Reading a nanobody interface on HigB

An aspartate on a helix presents a negative charge at the edge of an otherwise largely nonpolar patch on the endoribonuclease HigB. This patch is the site for our binder, a nanobody of 115 residues. All structures and outcomes here come from computation, and no affinity has been measured.

Target sequence: MIKSFRHKGLKRFYSSGSTAGIQVDHAKKLRMQLAALDTAISVEDMDIPGFRLHPLKGKDKGRWSIWVNGNWRMTFEFRDGNAYILDYEDYH

Starting nanobody: QVQLQESGGGLVQPGGSLRLSCAASGSIGRFFLMGWYRQPPGKQREWVATIYDTGRTNYADSVKGRFAISRDNAKNTVYLQMNDLKPEDTAVYYCNAISEDDLSWGQGTQVTVSS

Folding the sequences together gives this model.
Amino acid sequence: MIKSFRHKGLKRFYSSGSTAGIQVDHAKKLRMQLAALDTAISVEDMDIPGFRLHPLKGKDKGRWSIWVNGNWRMTFEFRDGNAYILDYEDYH
Amino acid sequence: QVQLQESGGGLVQPGGSLRLSCAASGSIGRFFLMGWYRQPPGKQREWVATIYDTGRTNYADSVKGRFAISRDNAKNTVYLQMNDLKPEDTAVYYCNAISEDDLSWGQGTQVTVSS
């Protein structure tokens, strides 16, 4: 289950469908990723073709990344069957 | 291009059972997961159950032990067996599917559990 967000625009998109805080051309992929993440009970449930699930390293150790489009990622912590601190980031 | 159609909803007494079906049609594609959601009157849509292409299943805590999701890959159909139904299970039930290219939703089927 999704429990918390860091990114306000992503939270608004999840809660209401408003695209005001995200890139509109990402909306379809983000909706797929949010739906999958909302039903996941282990992080391996997110190992879906095209999502490119991988753990982050360094200062972001303990977080996971999935690929949205281009340089953009959705990132999150996953513990005890829940996703926390969802972010939506442009990785240069 | 994928169309989902729910069926099997209806009126049932508390403690009763219903079996919902969700048939997929349209463009051929691999579904990575299919699931059920519900929208109770005046509330937001909530997740109920998911089945993955591996056969693995996940359930919301509120339905564990009462509901069972299953899949017939030959028919591209997912089922939700609902047992020991309670008034709080009253909702419009929607199926969805995640494929390689899309997230698809059905139009919904009404389940009413009347005391």
């Amino acid at each position: 289950m999704i429990k918390s967000f860091r990114h306000k625009g992503l939270k608004r998109f999840y809660s209401s469908g408003s695209t005001a805080g995200i890139q509109v051309d990402h909306a379809k992929k983000l909706r797929m990723q949010l739906a999958a993440l909302d039903t996941a009970i282990s992080v391996e449930d997110m190992d879906i073709p095209g999502f490119r699930l991988h753990p982050l390293k360094g200062k972001d150790k303990g977080r996971w990344s999935i690929w949205v489009n281009g340089n953009w990622r959705m990132t999150f912590e996953f513990r005890d069957g829940n996703a926390y601190i969802l972010d939506y980031e442009d990785y240069h | 291009q994928v169309q989902l159609q729910e069926s099997g909803g209806g009126l049932v007494q508390p403690g009763g059972s219903l079996r919902l079906s969700c048939a997929a049609s349209g463009s051929i594609g691999r579904f990575f997961l299919m699931g059920w959601y519900r929208q109770p009157p005046g509330k937001q849509r909530e997740w109920v159950a998911t089945i993955y292409d591996t056969g693995r299943t996940n359930y919301a805590d509120s339905v564990k032990g009462r509901f069972a999701i299953s899949r017939d890959n030959a028919k591209n159909t997912v089922y939700l067996q609902m047992n020991d139904l309670k008034p709080e299970d009253t909702a419009v039930y929607y199926c969805n599917a995640i494929s390689e290219d899309d997230l698809s939703w059905g139009q919904g089927t009404q389940v009413t559990v009347s005391s």

Residues are numbered sequentially along each chain, without an antibody numbering scheme. That aspartate is target D45. In the starting model, the binder's CDR2 meets it through Y52, R56 and N58, while binder W47 and T50 rest on target T39. CDR3 lies against the target helix bearing K28, R31, M32, A35 and A36, and CDR1 reaches target I48 and P49. Each round mutates the parent, the best binder so far.

Round 1 combines F32H in CDR1 with I98L in CDR3, and predicted binding is improved. Histidine keeps the phenylalanine's packing on target I48 and P49 with a more polar ring. Leucine retains target M32 but gives up A35 and A36. The contacts do not explain the gain, and neither mutation can be credited alone. Both are carried forward.

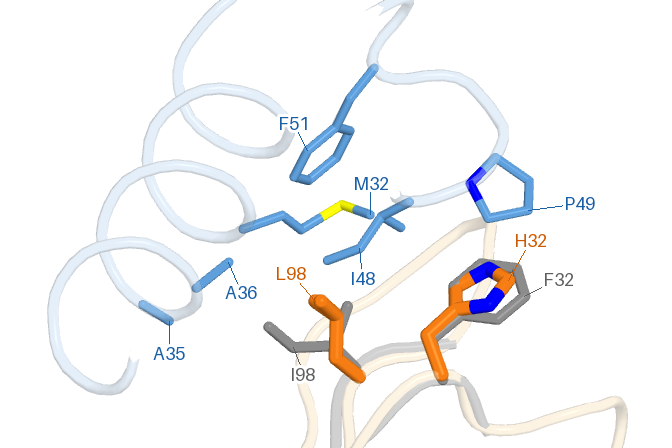
F32H and I98L near target M32, A35, A36, I48 and P49, with old side chains gray, new ones orange and target residues blue. Only one of the repeated predictions is pictured each time, with dashes for its possible hydrogen bonds; a bond that most other predictions lack is treated as absent in the text.

Round 2 tries L103K in CDR3, which is predicted to weaken binding greatly. Leucine packs on target A35, whereas lysine only grazes target R31. Binder H32 loses target P49, although it and binder Y52 gain contacts along the helix. Placing a positive charge beside an arginine, at the expense of nonpolar packing, is a likely cause.

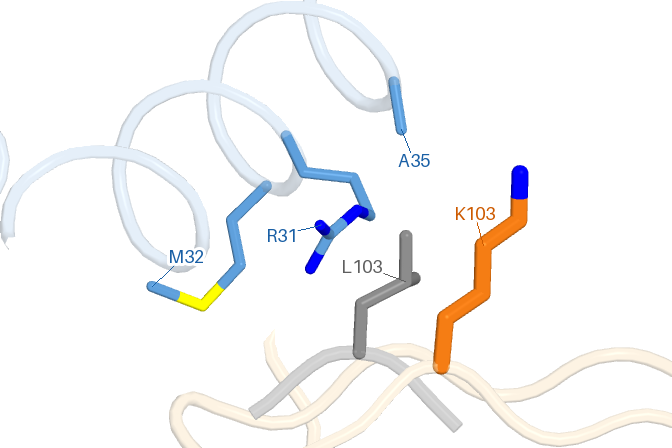
L103K beside target R31, M32 and A35.

In round 3, T50R in CDR2 is computed to be highly unfavorable. The small threonine sits against target T39, and with arginine the binder has no reliable placement. There is probably too little room for a long, charged side chain.

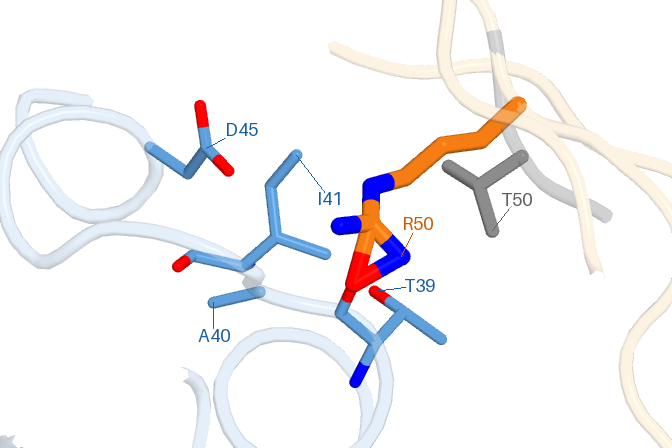
T50R near target T39, A40, I41 and D45.

Round 4 makes R56E in CDR2, and predicted binding is sharply reduced. Arginine forms a salt bridge with target D45, while the glutamate variant yields no trustworthy model of the complex. Reversing the charge presumably turns attraction into repulsion.

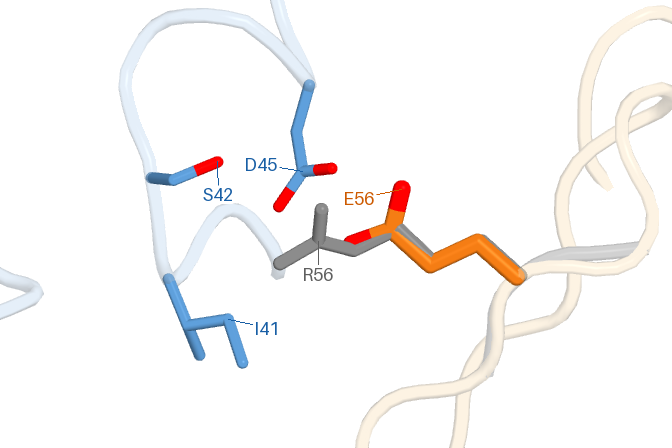
R56E overlaid on the parent's pose, near target I41, S42 and D45.

Round 5 pairs the reversion H32F with D102V in CDR3, a combination predicted to destabilize the complex severely. Either ring packs on target I48 and P49, and valine, like aspartate, only brushes target K28 and M32. Binder T50 loses target T39. Removing a negative charge near a lysine may matter, but these small contact changes hardly account for the drop.

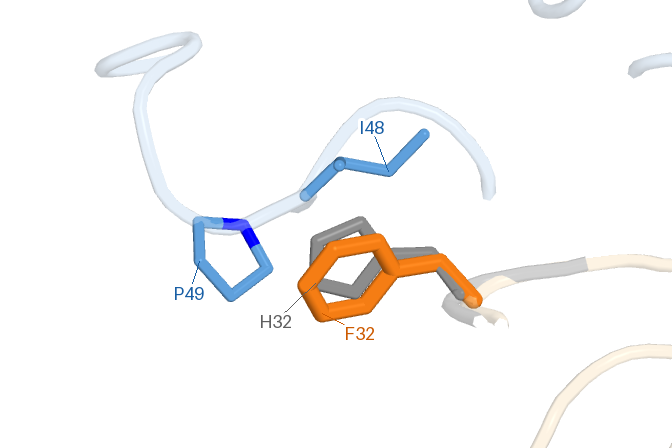
H32F against target I48 and P49.

Round 6 introduces F31L in CDR1 and T54S in CDR2, and together they are predicted to strengthen binding. Neither position touches the target steadily before or after, and binder L33 loses its packing on target A36. The smaller side chains might affect loop shape, but the contacts offer no explanation. This variant becomes the parent.

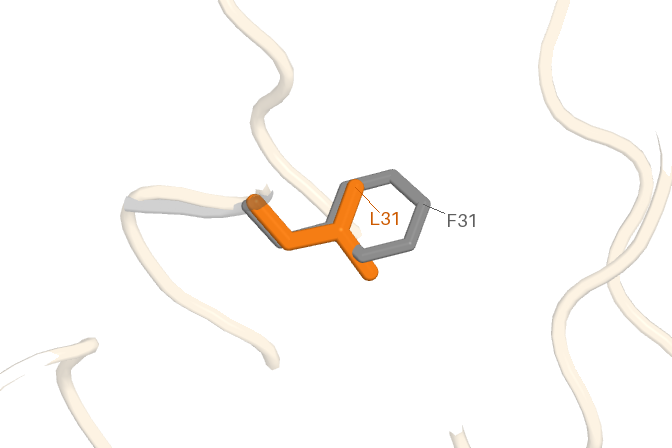
F31L, with no target residue close enough to be drawn.

In round 7, R56N and N58W, both in CDR2, are computed to be very unfavorable. The parent's R56 pairs with target D45, while its N58 hydrogen bonds to D45 and the T39 backbone and packs on target I41. The variant docks differently, with tryptophan against target F13, A27, K28 and R31, and the new asparagine skimming target G17. Losing both sets of polar contacts plausibly releases the original pose.

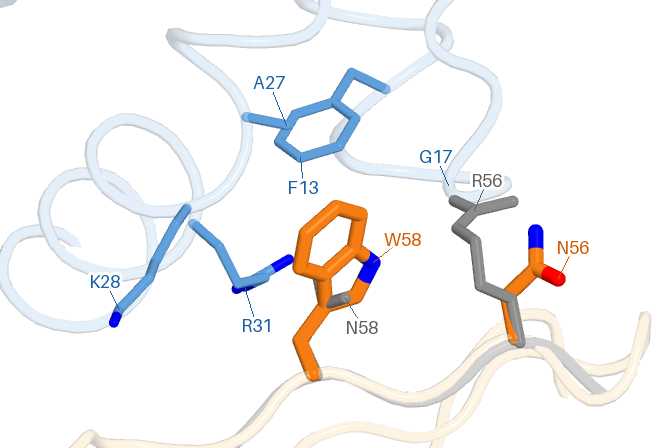
R56N and N58W near target F13, G17, A27, K28 and R31, with the parent overlaid on the new pose.

Round 8 combines N58A with E100F in CDR3, and predicted binding is greatly reduced. No dependable pose emerges. Binder E100 has only a glancing contact with target M32, so suspicion falls on the alanine, which cannot make the asparagine's hydrogen bonds, though the pair does not isolate it.

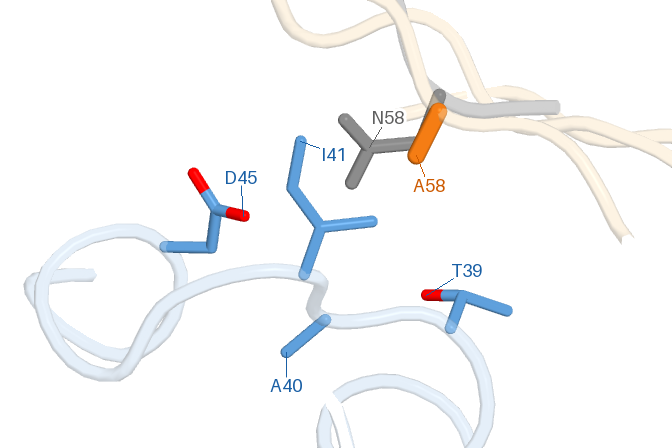
N58A near target T39, A40, I41 and D45.

Round 9 tests L98F and L103M in CDR3, which are predicted to weaken binding. Phenylalanine extends the packing from target M32 to A35 and A36, and methionine adds M32 to the leucine's contacts with target R31 and A35. However, binder T50 and Y52 lose their packing and hydrogen bonds, respectively, with target T39. Extra bulk on one side may lift the other away, so more local contact need not help.

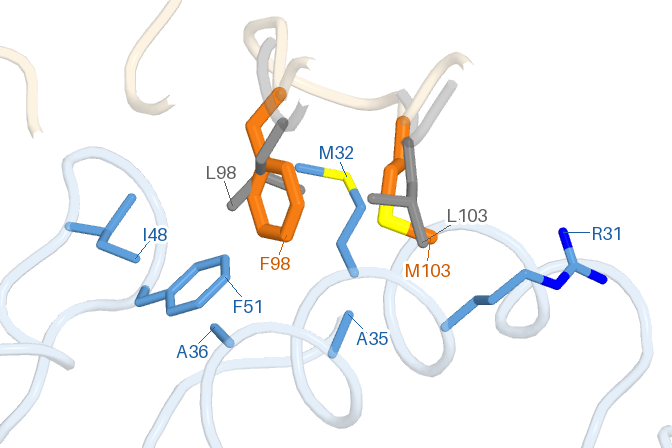
L98F and L103M near target R31, M32, A35 and A36.

Round 10 joins N58A to the reversion L98I, and the complex is predicted to be strongly destabilized. The binder cannot be placed with confidence. Isoleucine packs on target M32 in the starting design, so the missing asparagine contacts at target T39, I41 and D45 are again the likelier cause.

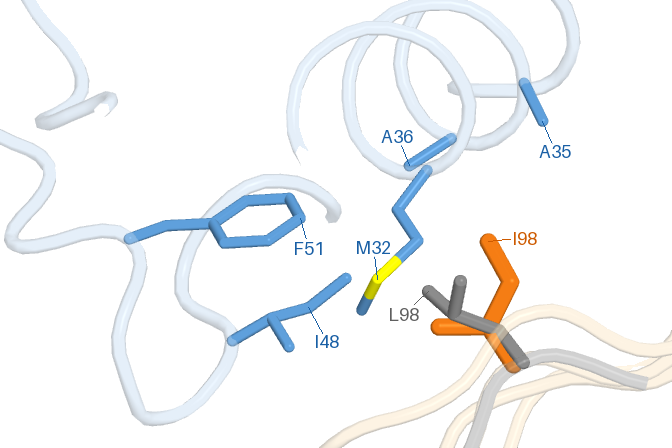
L98I near target M32, A35, A36, I48 and F51.

With N58T and E100F in round 11, predicted binding is much reduced. Threonine preserves the packing on target I41 but neither hydrogen bond, and phenylalanine stays as marginal to target M32 as glutamate. Binder D101 gains a backbone hydrogen bond to target K28. The result suggests that position 58 needs the reach and geometry of an amide, though E100F may contribute.

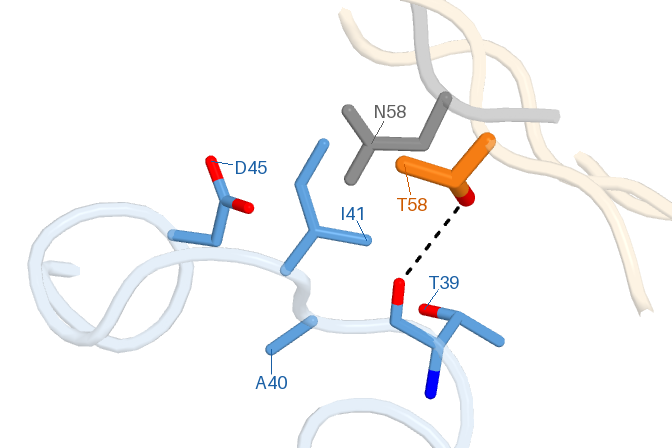
N58T near target T39, A40, I41 and D45.

Round 12 makes R56K, which is computed to be favorable. Lysine keeps the salt bridge with target D45. Alongside round 4, this points to positive charge as the useful property, although the contacts do not show why lysine outperforms arginine. The mutation joins the parent.

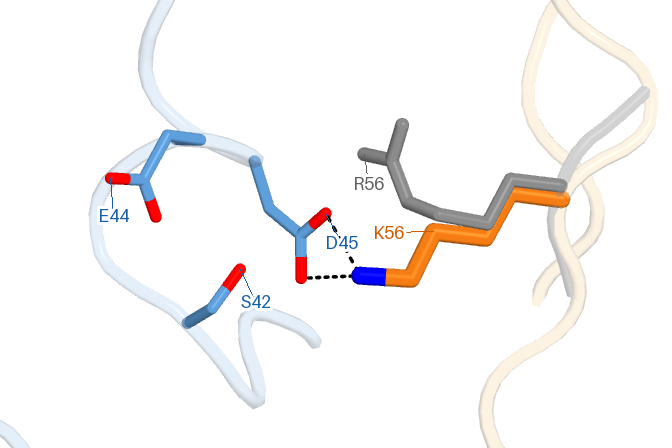
R56K beside target S42, E44 and D45.

In round 13, Y52K in CDR2 and L98Y are predicted to weaken binding severely. The parent's Y52 hydrogen bonds to target T39, including its backbone, and packs on D45, while its L98 rests on target M32. The variant has no convincing pose. Either losing one tyrosine or crowding the helix with another could be responsible.

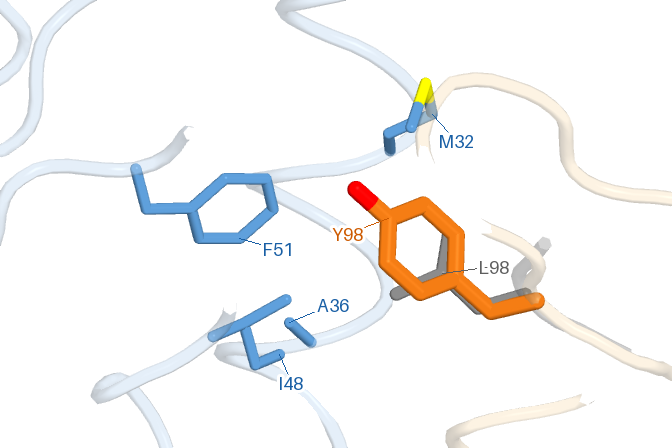
L98Y overlaid on the parent's pose, near target M32, A36, I48 and F51.

Round 14 tries D101W in CDR3, and predicted binding is essentially unchanged. Both side chains make only passing contact with target K28 and M32, suggesting a peripheral position with room to spare. The parent keeps its aspartate.

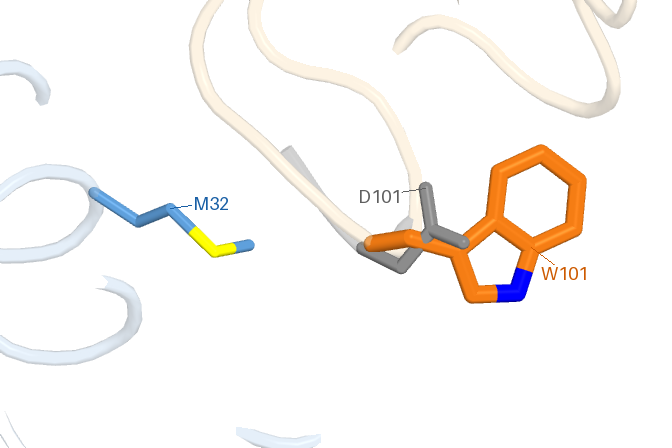
D101W near target M32.

Round 15 pairs H32L with D53S in CDR2, and predicted binding is reduced. Leucine holds target P49 but loses I48, and binder D102 slips off target K28. Position 53 has no steady contact either way. A flat ring may cover this target loop better, though an indirect effect of D53S remains possible.

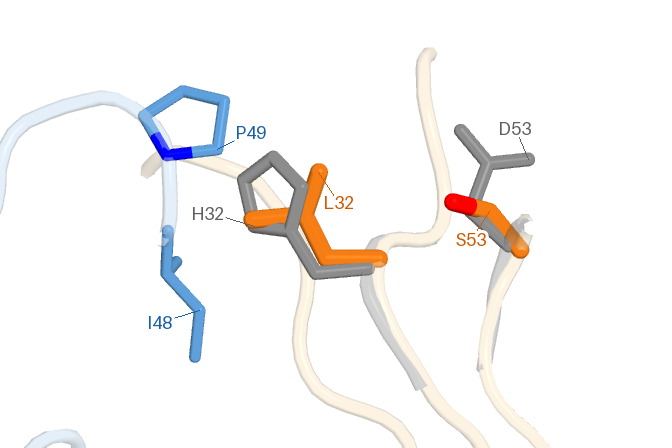
H32L and D53S, with target I48 and P49.

In round 16, N58Y alone is predicted to destabilize the complex greatly. The model no longer settles on a credible pose. Tyrosine is probably too large to reproduce the asparagine's hydrogen bonds to target T39 and D45, and here no second mutation shares the blame.

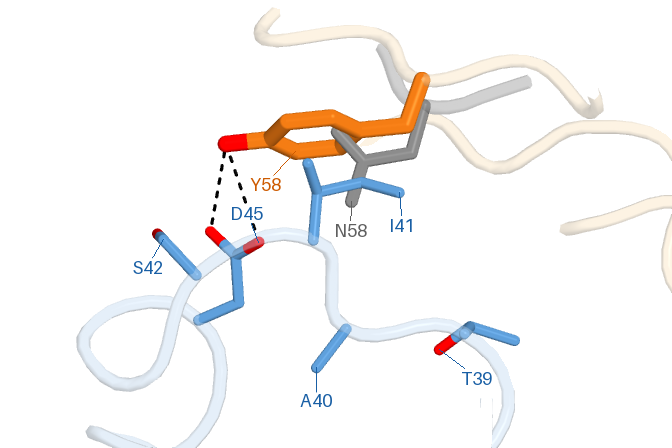
N58Y near target T39, I41, S42 and D45.

Round 17 combines Y52L and L103Y, which are computed to be strongly unfavorable. Leucine at 52 still packs on target D45 but cannot supply the hydrogen bonds to T39, and binder T50 also loses that threonine. Tyrosine at 103 keeps target R31 and A35, while binder L33 and D101 gain contacts with target A36 and K28, respectively. The loosened hold on T39 seems the likelier explanation.

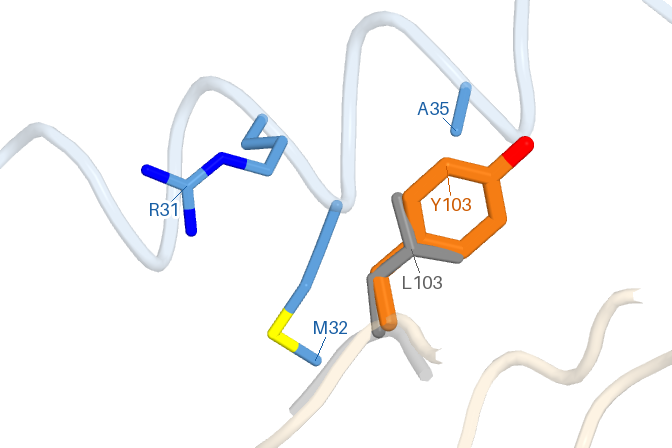
L103Y beside target R31, M32 and A35.

Round 18 tests T50E with D101M, and predicted binding is far weaker. The binding pose becomes uncertain. Since position 101 tolerates tryptophan, the more probable culprit is the charged glutamate where threonine packs on target T39, echoing round 3.

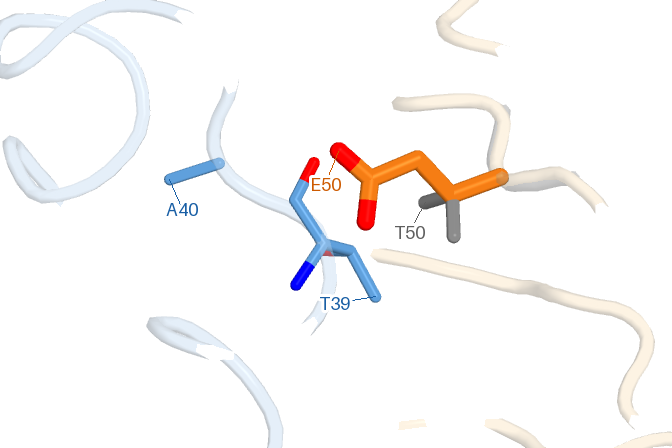
T50E overlaid on the parent's pose, near target T39 and A40.

The best design overall comes from round 12 and carries F31L, F32H, T54S, R56K and I98L. Its modelled interface is confident, and its predicted binding is greatly improved over the start.

Final nanobody: QVQLQESGGGLVQPGGSLRLSCAASGSIGRLHLMGWYRQPPGKQREWVATIYDSGKTNYADSVKGRFAISRDNAKNTVYLQMNDLKPEDTAVYYCNALSEDDLSWGQGTQVTVSS

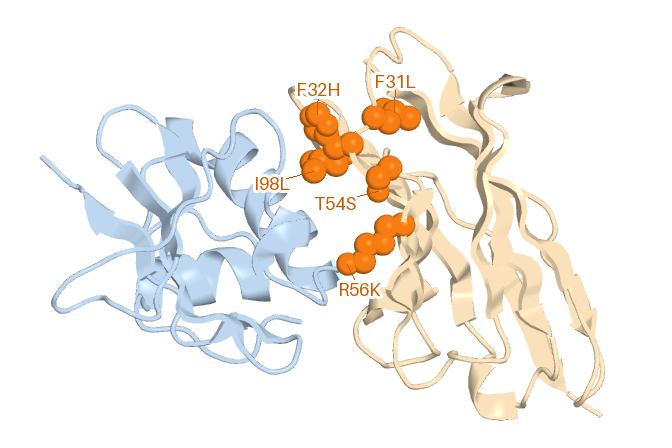
The final complex, with the target pale blue, the binder pale orange and the side chains that differ from the start as orange spheres.

The predictions favor a binder that holds target T39 and D45 together. That means a positive charge at binder position 56, preferably lysine, asparagine at 58 to hydrogen bond to both, tyrosine at 52 and a small, uncharged threonine at 50. Framework W47 adds packing on target M1 and T39. Along the helix, the favored design has leucines at 98 and 103 against target M32, R31 and A35, and aspartate at 102 beside target K28, with histidine at 32 covering target I48 and P49. Several of these preferences rest on paired mutations and remain tentative. The predictions disfavor charge at 50, an acid at 56, lysine at 103, every replacement tried at 58, and extra packing on the helix that comes at the cost of target T39.